The target was an anti-sigma factor antagonist from Dermacoccaceae, with the sequence: MKDCPGDATDLTPKGPPVTDLDITGTDEGDFTVVRLVGDVDVSAAARLRDGLGRLITAPDEKVLVDLTDVPFLDSTGLGVLVARLKQLRQGGGDLGLVVPSERLMRNLRITGLDRVFNVYGSVREAVSGK

The binder was a 118-residue nanobody, which began as: EVQLVESGGGLVQPGRSLTLSCAASGFTISSDQLGWYRQAPGKQRELVAAIIFGLTYYADSVKGRFTISRDNAKNSIYLQMNSLRPEDTALYYCARVYFSGGDAGLVWGQGTQVTVSS

Predicted complex (target, then binder):
């Protein structure tokens, strides 16, 4: 049991961070709610695409992507979401965003994507306030 | 250095057409988000048309009259403005979306003036 601070101690893990994007789905009213937890960047893009493909099973599905626990969302992540929006709208569905973060909401305004997506402050707002 | 240079503005009569051009340098426009904004005197700058990840957006006030297009070989975007109205009078800006550390920002051109008057 070695506890000497100042050596190459392992009080802080030294291995690569295990920070995978977590993607889960639930049904809420007419919506399939896809909850994301973690950063959505280039390293998470394939996982996001695959998770959306797994959780969205109909071309006319109404989807909410819940970004409540997404602290970082870059152009790569936004591009994946827009591609899925396009596919769903072609099939008669839609993809909305739940964005309680002012930082992410500012990014949507600057990119113009607040004009493209339906955007809500919470899942409850989207499901009940429609 | 990233630069956007607008051209093609001018004074035209109502009902006429203009084509605005925006030449980009310092980056390749193929996958970038680019748009046209306008600011009329005393009004806030507003998004008019954009190419957003391959989707085309138009403000309601210009739908059916304005068309945005992209020429990747010339690294440029265009705004074809038909059936111009006095309400379209504004300084028109080309803008590029960029991300720095997860924050979005805009790079602006200097603008080109469009004046629609009898």
């Amino acid at each position: 049991m070695k506890d000497c601070p100042g050596d190459a101690t392992d009080l802080t893990p030294k291995g690569p961070p295990v920070t995978d994007l977590d993607i889960t789905g639930t049904d809420e009213g007419d919506f399939t709610v896809v909850r994301l937890v973690g950063d959505v960047d280039v390293s998470a893009a394939a996982r996001l695409r695959d998770g959306l493909g797994r959780l969205i099973t109909a071309p006319d599905e109404k989807v909410l992507v819940d970004l409540t626990d997404v602290p970082f969302l870059d152009s790569t992540g936004l591009g994946v979401l827009v591609a899925r929006l396009k596919q769903l709208r072609q099939g008669g569905g839609d993809l909305g965003l739940v964005v309680p973060s002012e930082r992410l909401m500012r990014n949507l305004r600057i990119t113009g994507l607040d004009r493209v997506f339906n955007v809500y402050g919470s899942v409850r707002e989207a499901v009940s306030g429609k | 250095e990233v630069q956007l240079v607008e051209s093609g503005g001018g004074l035209v009569q109502p009902g006429r057409s203009l084509t605005l051009s925006c030449a980009a340098s310092g980056f390749t426009i193929s996958s970038d988000q680019l748009g046209w904004y306008r600011q009329a005197p005393g009004k806030q700058r507003e998004l008019v048309a954009a190419i957003i990840f391959g989707l085309t957006y138009y403000a309601d006030s210009v739908k059916g009259r304005f068309t945005i297009s992209r020429d990747n070989a010339k690294n440029s975007i265009y705004l074809q403005m038909n059936s111009l109205r006095p309400e379209d009078t504004a300084l028109y800006y080309c803008a590029r979306v960029y991300f720095s550390g997860g924050d979005a920002g805009l790079v602006w051109g200097q603008g080109t003036q469009v004046t629609v008057s009898s």

The site lay mainly on two helical stretches of the target, S75 to K86 and R103 to V116, where hydrophobic side chains were interspersed with polar and basic ones. The nanobody met it with its CDR2 and CDR3 loops. Numbering is sequential along each chain and follows no antibody scheme.

All complexes were modelled, and every binding outcome was a prediction drawn from them, not a measurement. Each step was compared with the template, the best design up to that point.

## Step 1: positions 33 and 101

Substituting Q to L at position 33 and G to L at position 101 lowered predicted affinity. In CDR1, L33 settled against target T111, which the glutamine had only grazed, while L101 in CDR3 kept the backbone hydrogen bond to target R103. These contacts did not explain the decline.

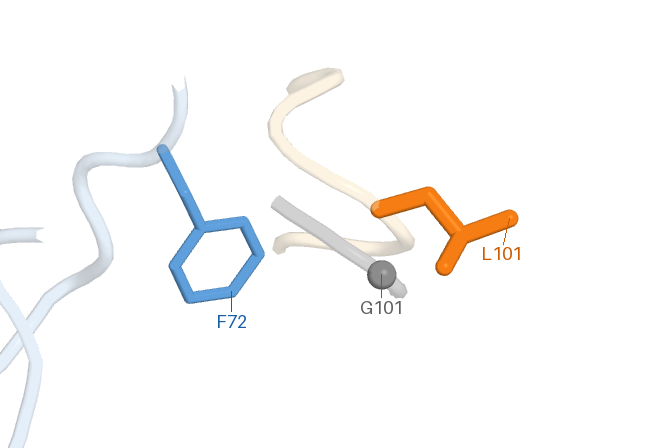
G to L at position 101 near target F72, with old side chains gray, new ones orange and target residues blue. Here and below, any dashes link polar atoms that lie close in one sampled model; the description keeps to bonds found in a majority of the models.

## Step 2: position 104

With A to L at position 104, predicted affinity fell sharply. The CDR3 alanine had rested against target N107 and I110, its backbone hydrogen-bonded to target R106 and N107. The variant could not be placed reliably, perhaps because leucine was too bulky for so close an approach.

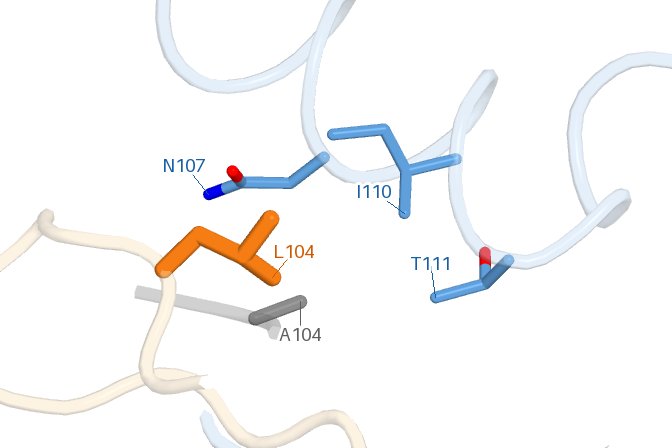
A to L at position 104, beside target N107, I110 and T111.

## Step 3: position 53

Changing F to V at position 53 weakened the modelled interaction. The CDR2 ring had spanned target S75, L78, G79, V82 and L113, whereas valine reached only G79, probably leaving much of this hydrophobic patch uncovered.

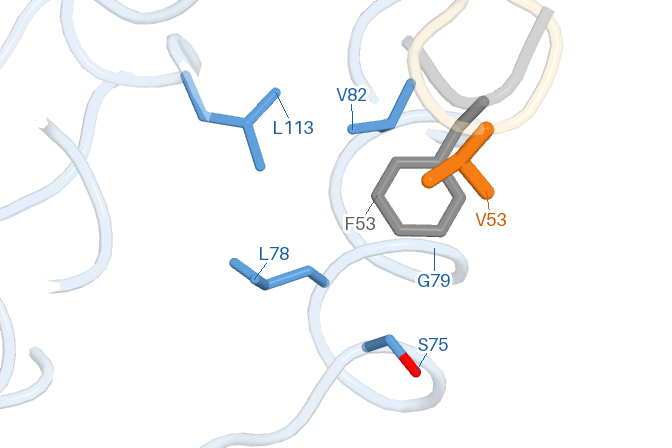
F to V at position 53, with target S75, L78, G79, V82 and L113.

## Step 4: position 99

The substitution F to V at position 99 came out far behind in the prediction. Valine retained contact with target D74 and L78 and formed backbone hydrogen bonds to S75, but lost target T111. Bridging the two stretches from this CDR3 position apparently required a larger side chain.

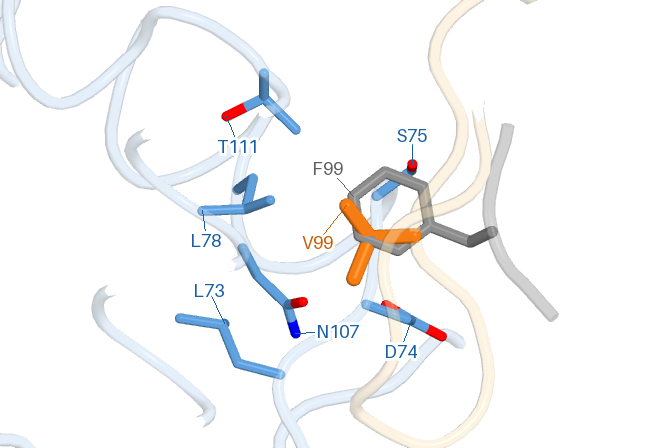
F to V at position 99, with target D74, S75, L78 and T111.

## Step 5: positions 33 and 52

Predicted affinity was lower after Q to F at position 33 and I to V at position 52. F33 gained firmer contact with target T111, while the shorter V52 kept target L113 but lost G112. Either substitution could have been responsible.

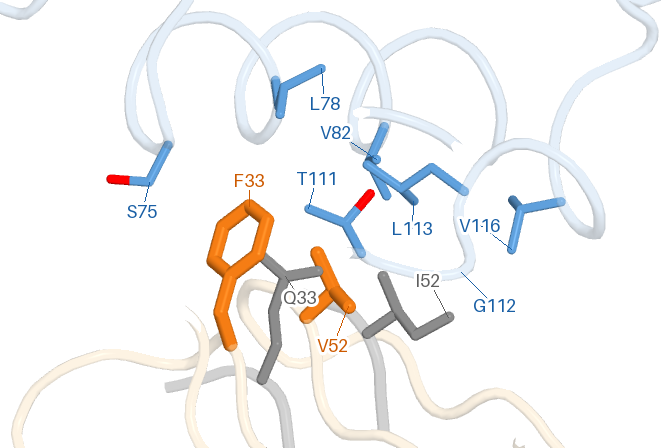
Q to F at position 33 and I to V at position 52, near target T111, G112 and L113.

## Step 6: position 57

With Y to A at position 57, the modelled interaction grew stronger, and this design became the template. The CDR2 tyrosine had lain against target R115 and hydrogen-bonded to it; alanine touched target G112 instead. In the binder's framework, D60 gained a salt bridge to target R115, and Y37 a hydrogen bond to the backbone of target I110. Removing the ring may have let the framework approach and pair with the arginine.

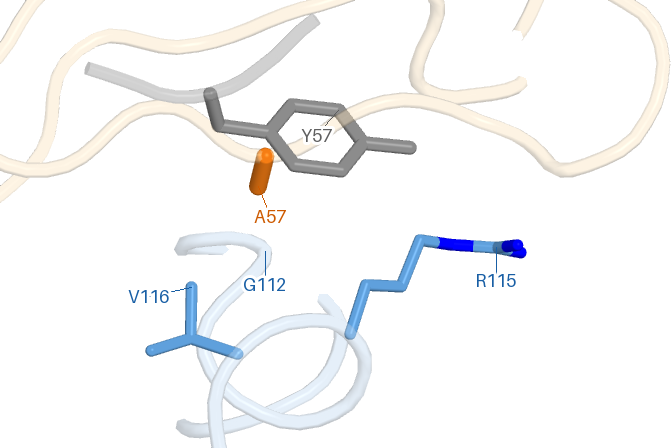
Y to A at position 57, beside target G112, R115 and V116.

## Step 7: positions 52 and 54

Combining I to E at position 52 with G to I at position 54 greatly reduced predicted affinity. I52 had contacted target T111 and L113, and G54 had just brushed target K86. No dependable arrangement emerged for the variant, so a buried charge or a strained CDR2 turn remained only possible explanations.

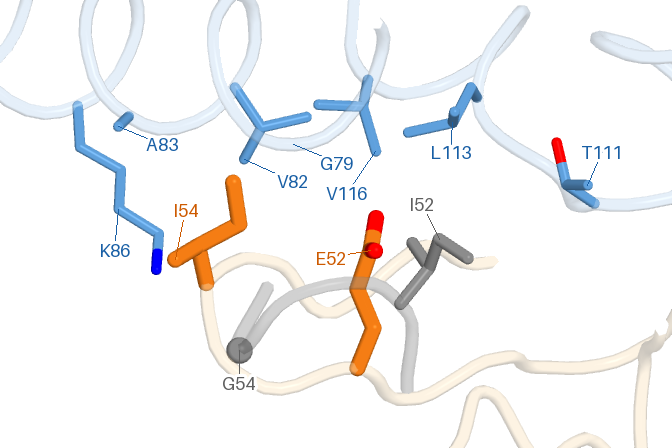
I to E at position 52 and G to I at position 54, laid onto the earlier pose near target K86, T111 and L113.

## Step 8: position 59

Predicted affinity was essentially unchanged by A to E at position 59. Both side chains merely skimmed target R115, and the added charge formed no salt bridge. The template kept alanine.

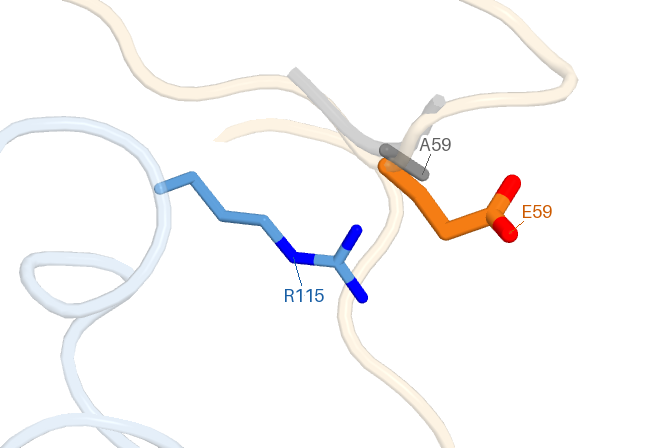
A to E at position 59, near target R115.

## Step 9: position 102

The substitution G to Q at position 102 came out about level in the prediction and was not retained. Glutamine kept the backbone hydrogen bond to target N107, touched target L104, and hydrogen-bonded to target S101 and the V70 backbone. Losses elsewhere, including the bond from binder G101 to target R103, may have offset these gains.

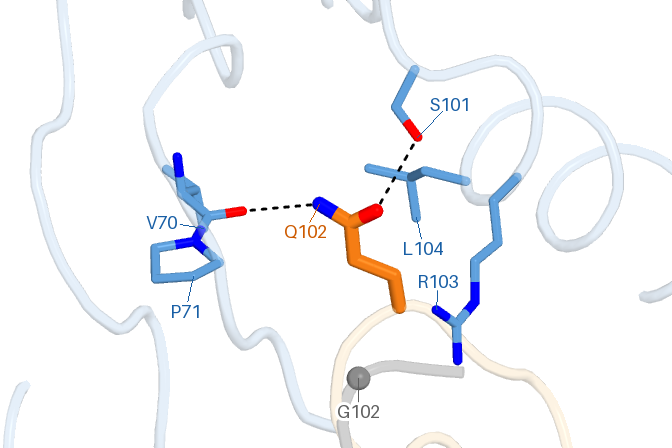
G to Q at position 102, with the old binder laid onto the new pose near target V70, S101 and L104.

## Step 10: position 97

Predicted affinity rose with V to I at position 97, which was carried forward. Both residues contacted target T111, so the extra methylene may simply have filled the space between CDR3 and the threonine more completely.

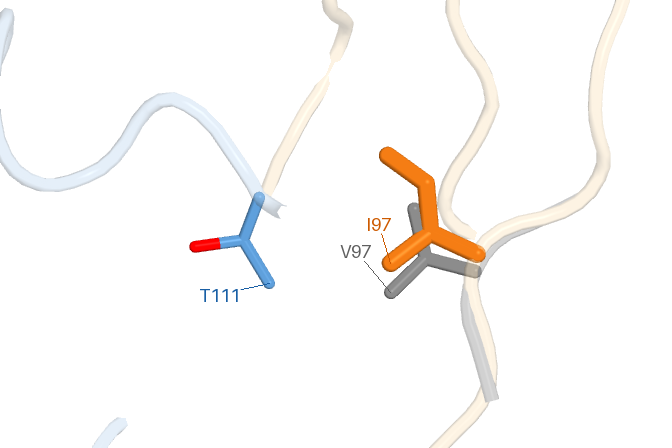
V to I at position 97, beside target T111.

## Step 11: position 97

Changing I to H at position 97 made the modelled interaction weaker. Histidine still met target T111, but its flat, polar ring probably suited this spot less well than an aliphatic side chain.

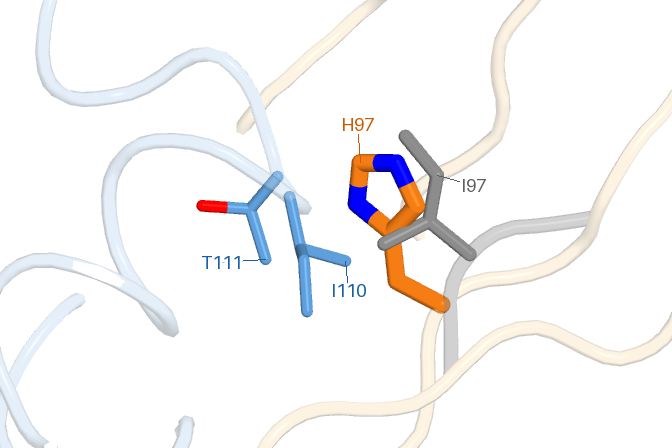
I to H at position 97, with target I110 and T111.

## Step 12: position 104

After A to D at position 104, predicted affinity was much lower. Aspartate still touched target N107 but lost the backbone hydrogen bond to it and the contact with target I110. The salt bridge between binder D103 and target R103 also disappeared. A carboxylate was presumably poorly accommodated beside the hydrophobic isoleucine.

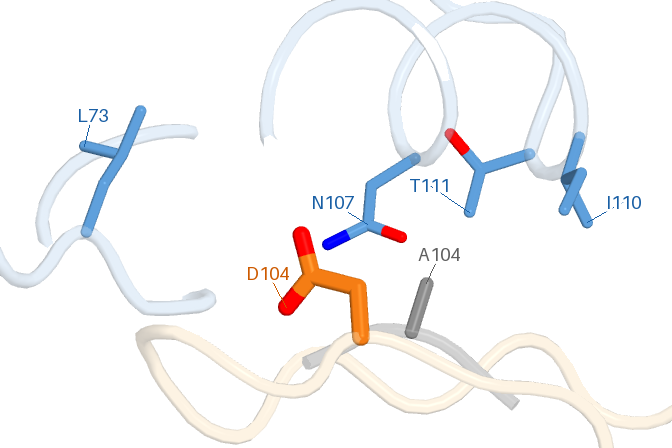
A to D at position 104, with target L73, N107, I110 and T111.

## Step 13: positions 55 and 99

Together, L to V at position 55 and F to P at position 99 left the modelled interaction far weaker. V55 exchanged target V82 for V116, P99 lost target L78, and binder D103 lost its salt bridge. Removal of the aromatic ring was a plausible cause, given step 4, although its effect was not isolated here.

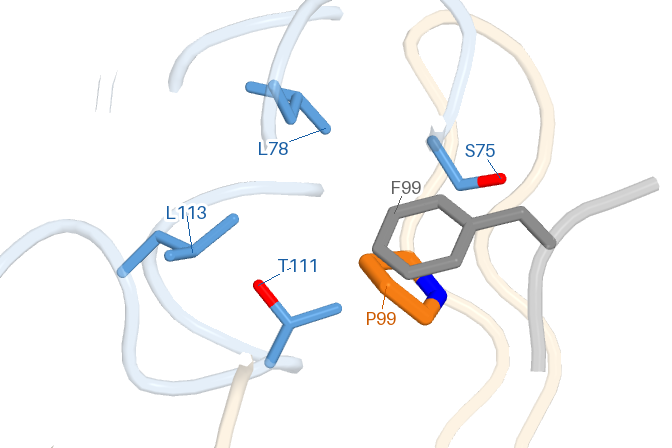
F to P at position 99, with the old binder laid onto the new pose near target S75, L78, T111 and L113.

## Step 14: positions 55 and 104

Pairing L to Q at position 55 with A to D at position 104 brought a large fall in predicted affinity. Q55 kept target K86 and traded V82 for V116, while D104 scarcely reached target N107 and I110. Because the aspartate alone had already been very costly, the glutamine's contribution was unclear.

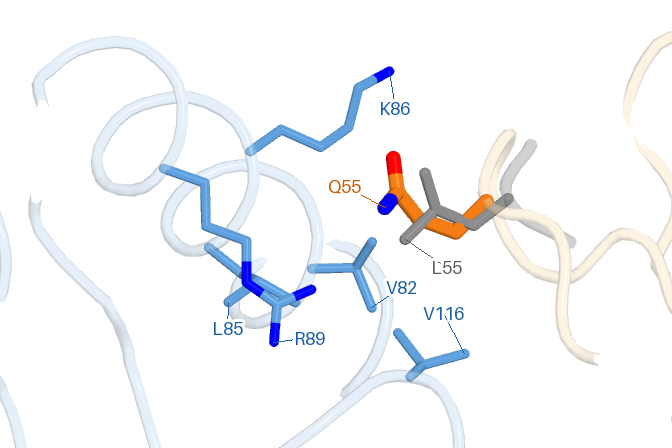
L to Q at position 55, near target V82, K86 and V116.

## Step 15: position 53

With F to Y at position 53, predicted affinity held roughly steady, and the template kept phenylalanine. Tyrosine preserved the contacts with target L78, G79, V82 and L113 and hydrogen-bonded to the backbone of target S75. That bond may only have repaid the cost of removing water from the hydroxyl.

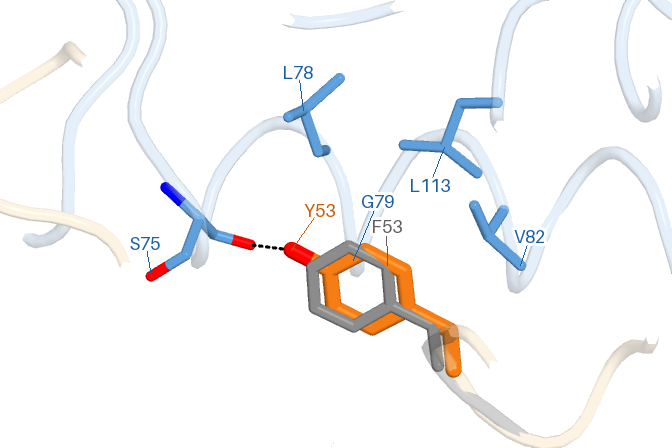
F to Y at position 53, with target S75, L78, G79, V82 and L113.

## Step 16: positions 99 and 106

The design with F to W at position 99 and L to F at position 106 came out ahead in the prediction and became the template. W99 kept target S75, L78 and T111 and extended to L113, while F106, like the leucine, lay against target I110. Binder D103 also gained a hydrogen bond to target N107. Broader hydrophobic coverage probably helped, though neither substitution could be credited separately.

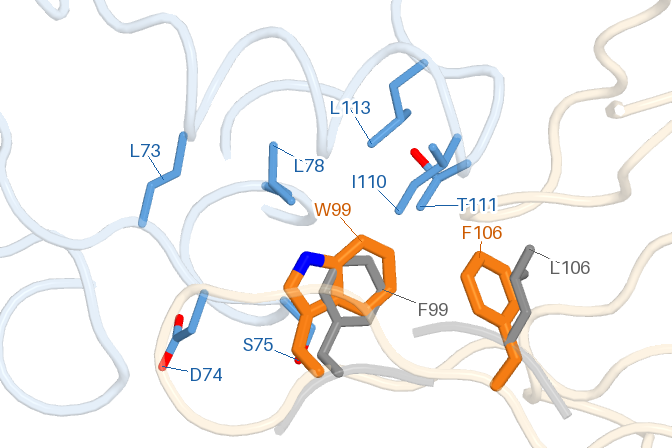
F to W at position 99 and L to F at position 106, with target L78, I110, T111 and L113.

## Step 17: position 52

Substituting I to H at position 52 made little difference to predicted affinity, and isoleucine stayed. Histidine kept target L113 and added contact with target T111, including a hydrogen bond to its backbone. However, binder F53 lost target L113 and binder A104 lost target I110, suggesting that gains and losses cancelled.

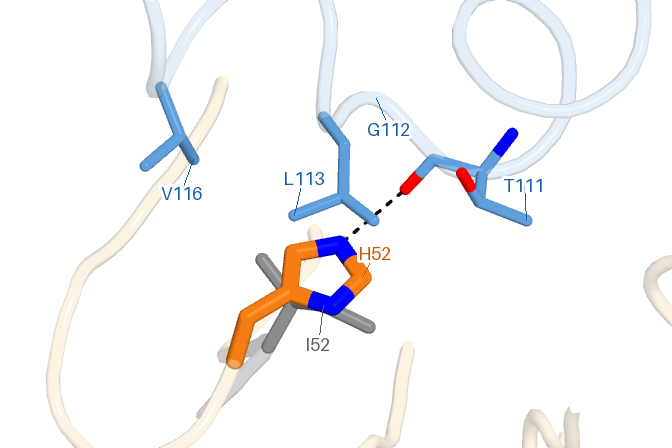
I to H at position 52, near target T111, G112, L113 and V116.

## Step 18: positions 33 and 104

Predicted affinity was higher with Q to N at position 33 and A to P at position 104, and both were kept. Position 33 made no consistent target contact before or after. Proline gave up the backbone hydrogen bond to target N107 but nestled against N107, I110 and T111. Its compact, nonpolar ring may have fitted the helix and stiffened CDR3, although the two substitutions were not tested apart.

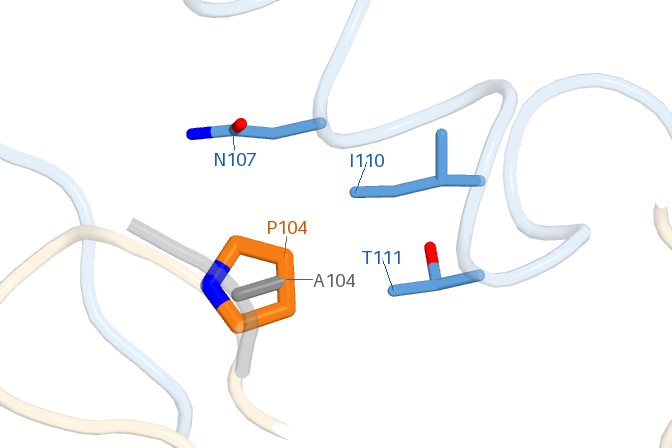
A to P at position 104, beside target N107, I110 and T111.

## The final design and the target's preferences

The design from step 18 was the best overall, with far higher predicted affinity than the starting nanobody and a confidently modelled interface. It carried N33, A57, I97, W99, P104 and F106: EVQLVESGGGLVQPGRSLTLSCAASGFTISSDNLGWYRQAPGKQRELVAAIIFGLTAYADSVKGRFTISRDNAKNSIYLQMNSLRPEDTALYYCARIYWSGGDPGFVWGQGTQVTVSS

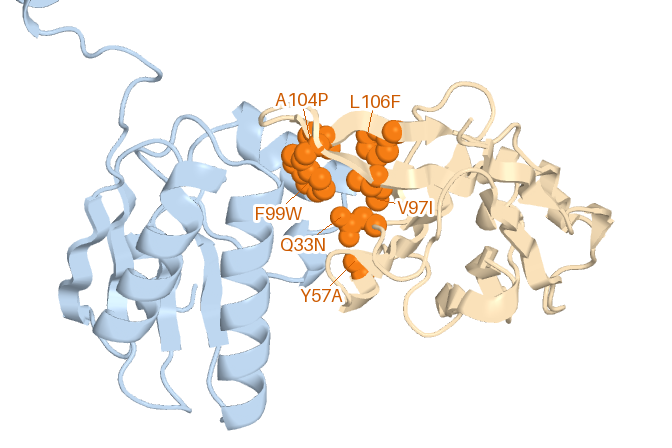
The whole final complex, with the target pale blue, the binder pale orange and side chains differing from the start as orange spheres.

The predictions favored aromatic side chains at binder positions 53 (F or Y) and 99 (W in the best design), covering the hydrophobic surface around target L78 and L113. Around this core, they favored aliphatic I97 against target T111, a compact nonpolar residue at 104 and a hydrophobic one at 106 against target I110. A small residue at 57 accompanied the salt bridge from binder D60 to target R115, while binder D103 paired with target R103.

The predictions argued against shrinking either central aromatic residue, placing histidine at 97, or putting leucine or aspartate at 104. Additional hydrogen bonds from positions 52, 53 and 102 brought no clear gain in predicted affinity.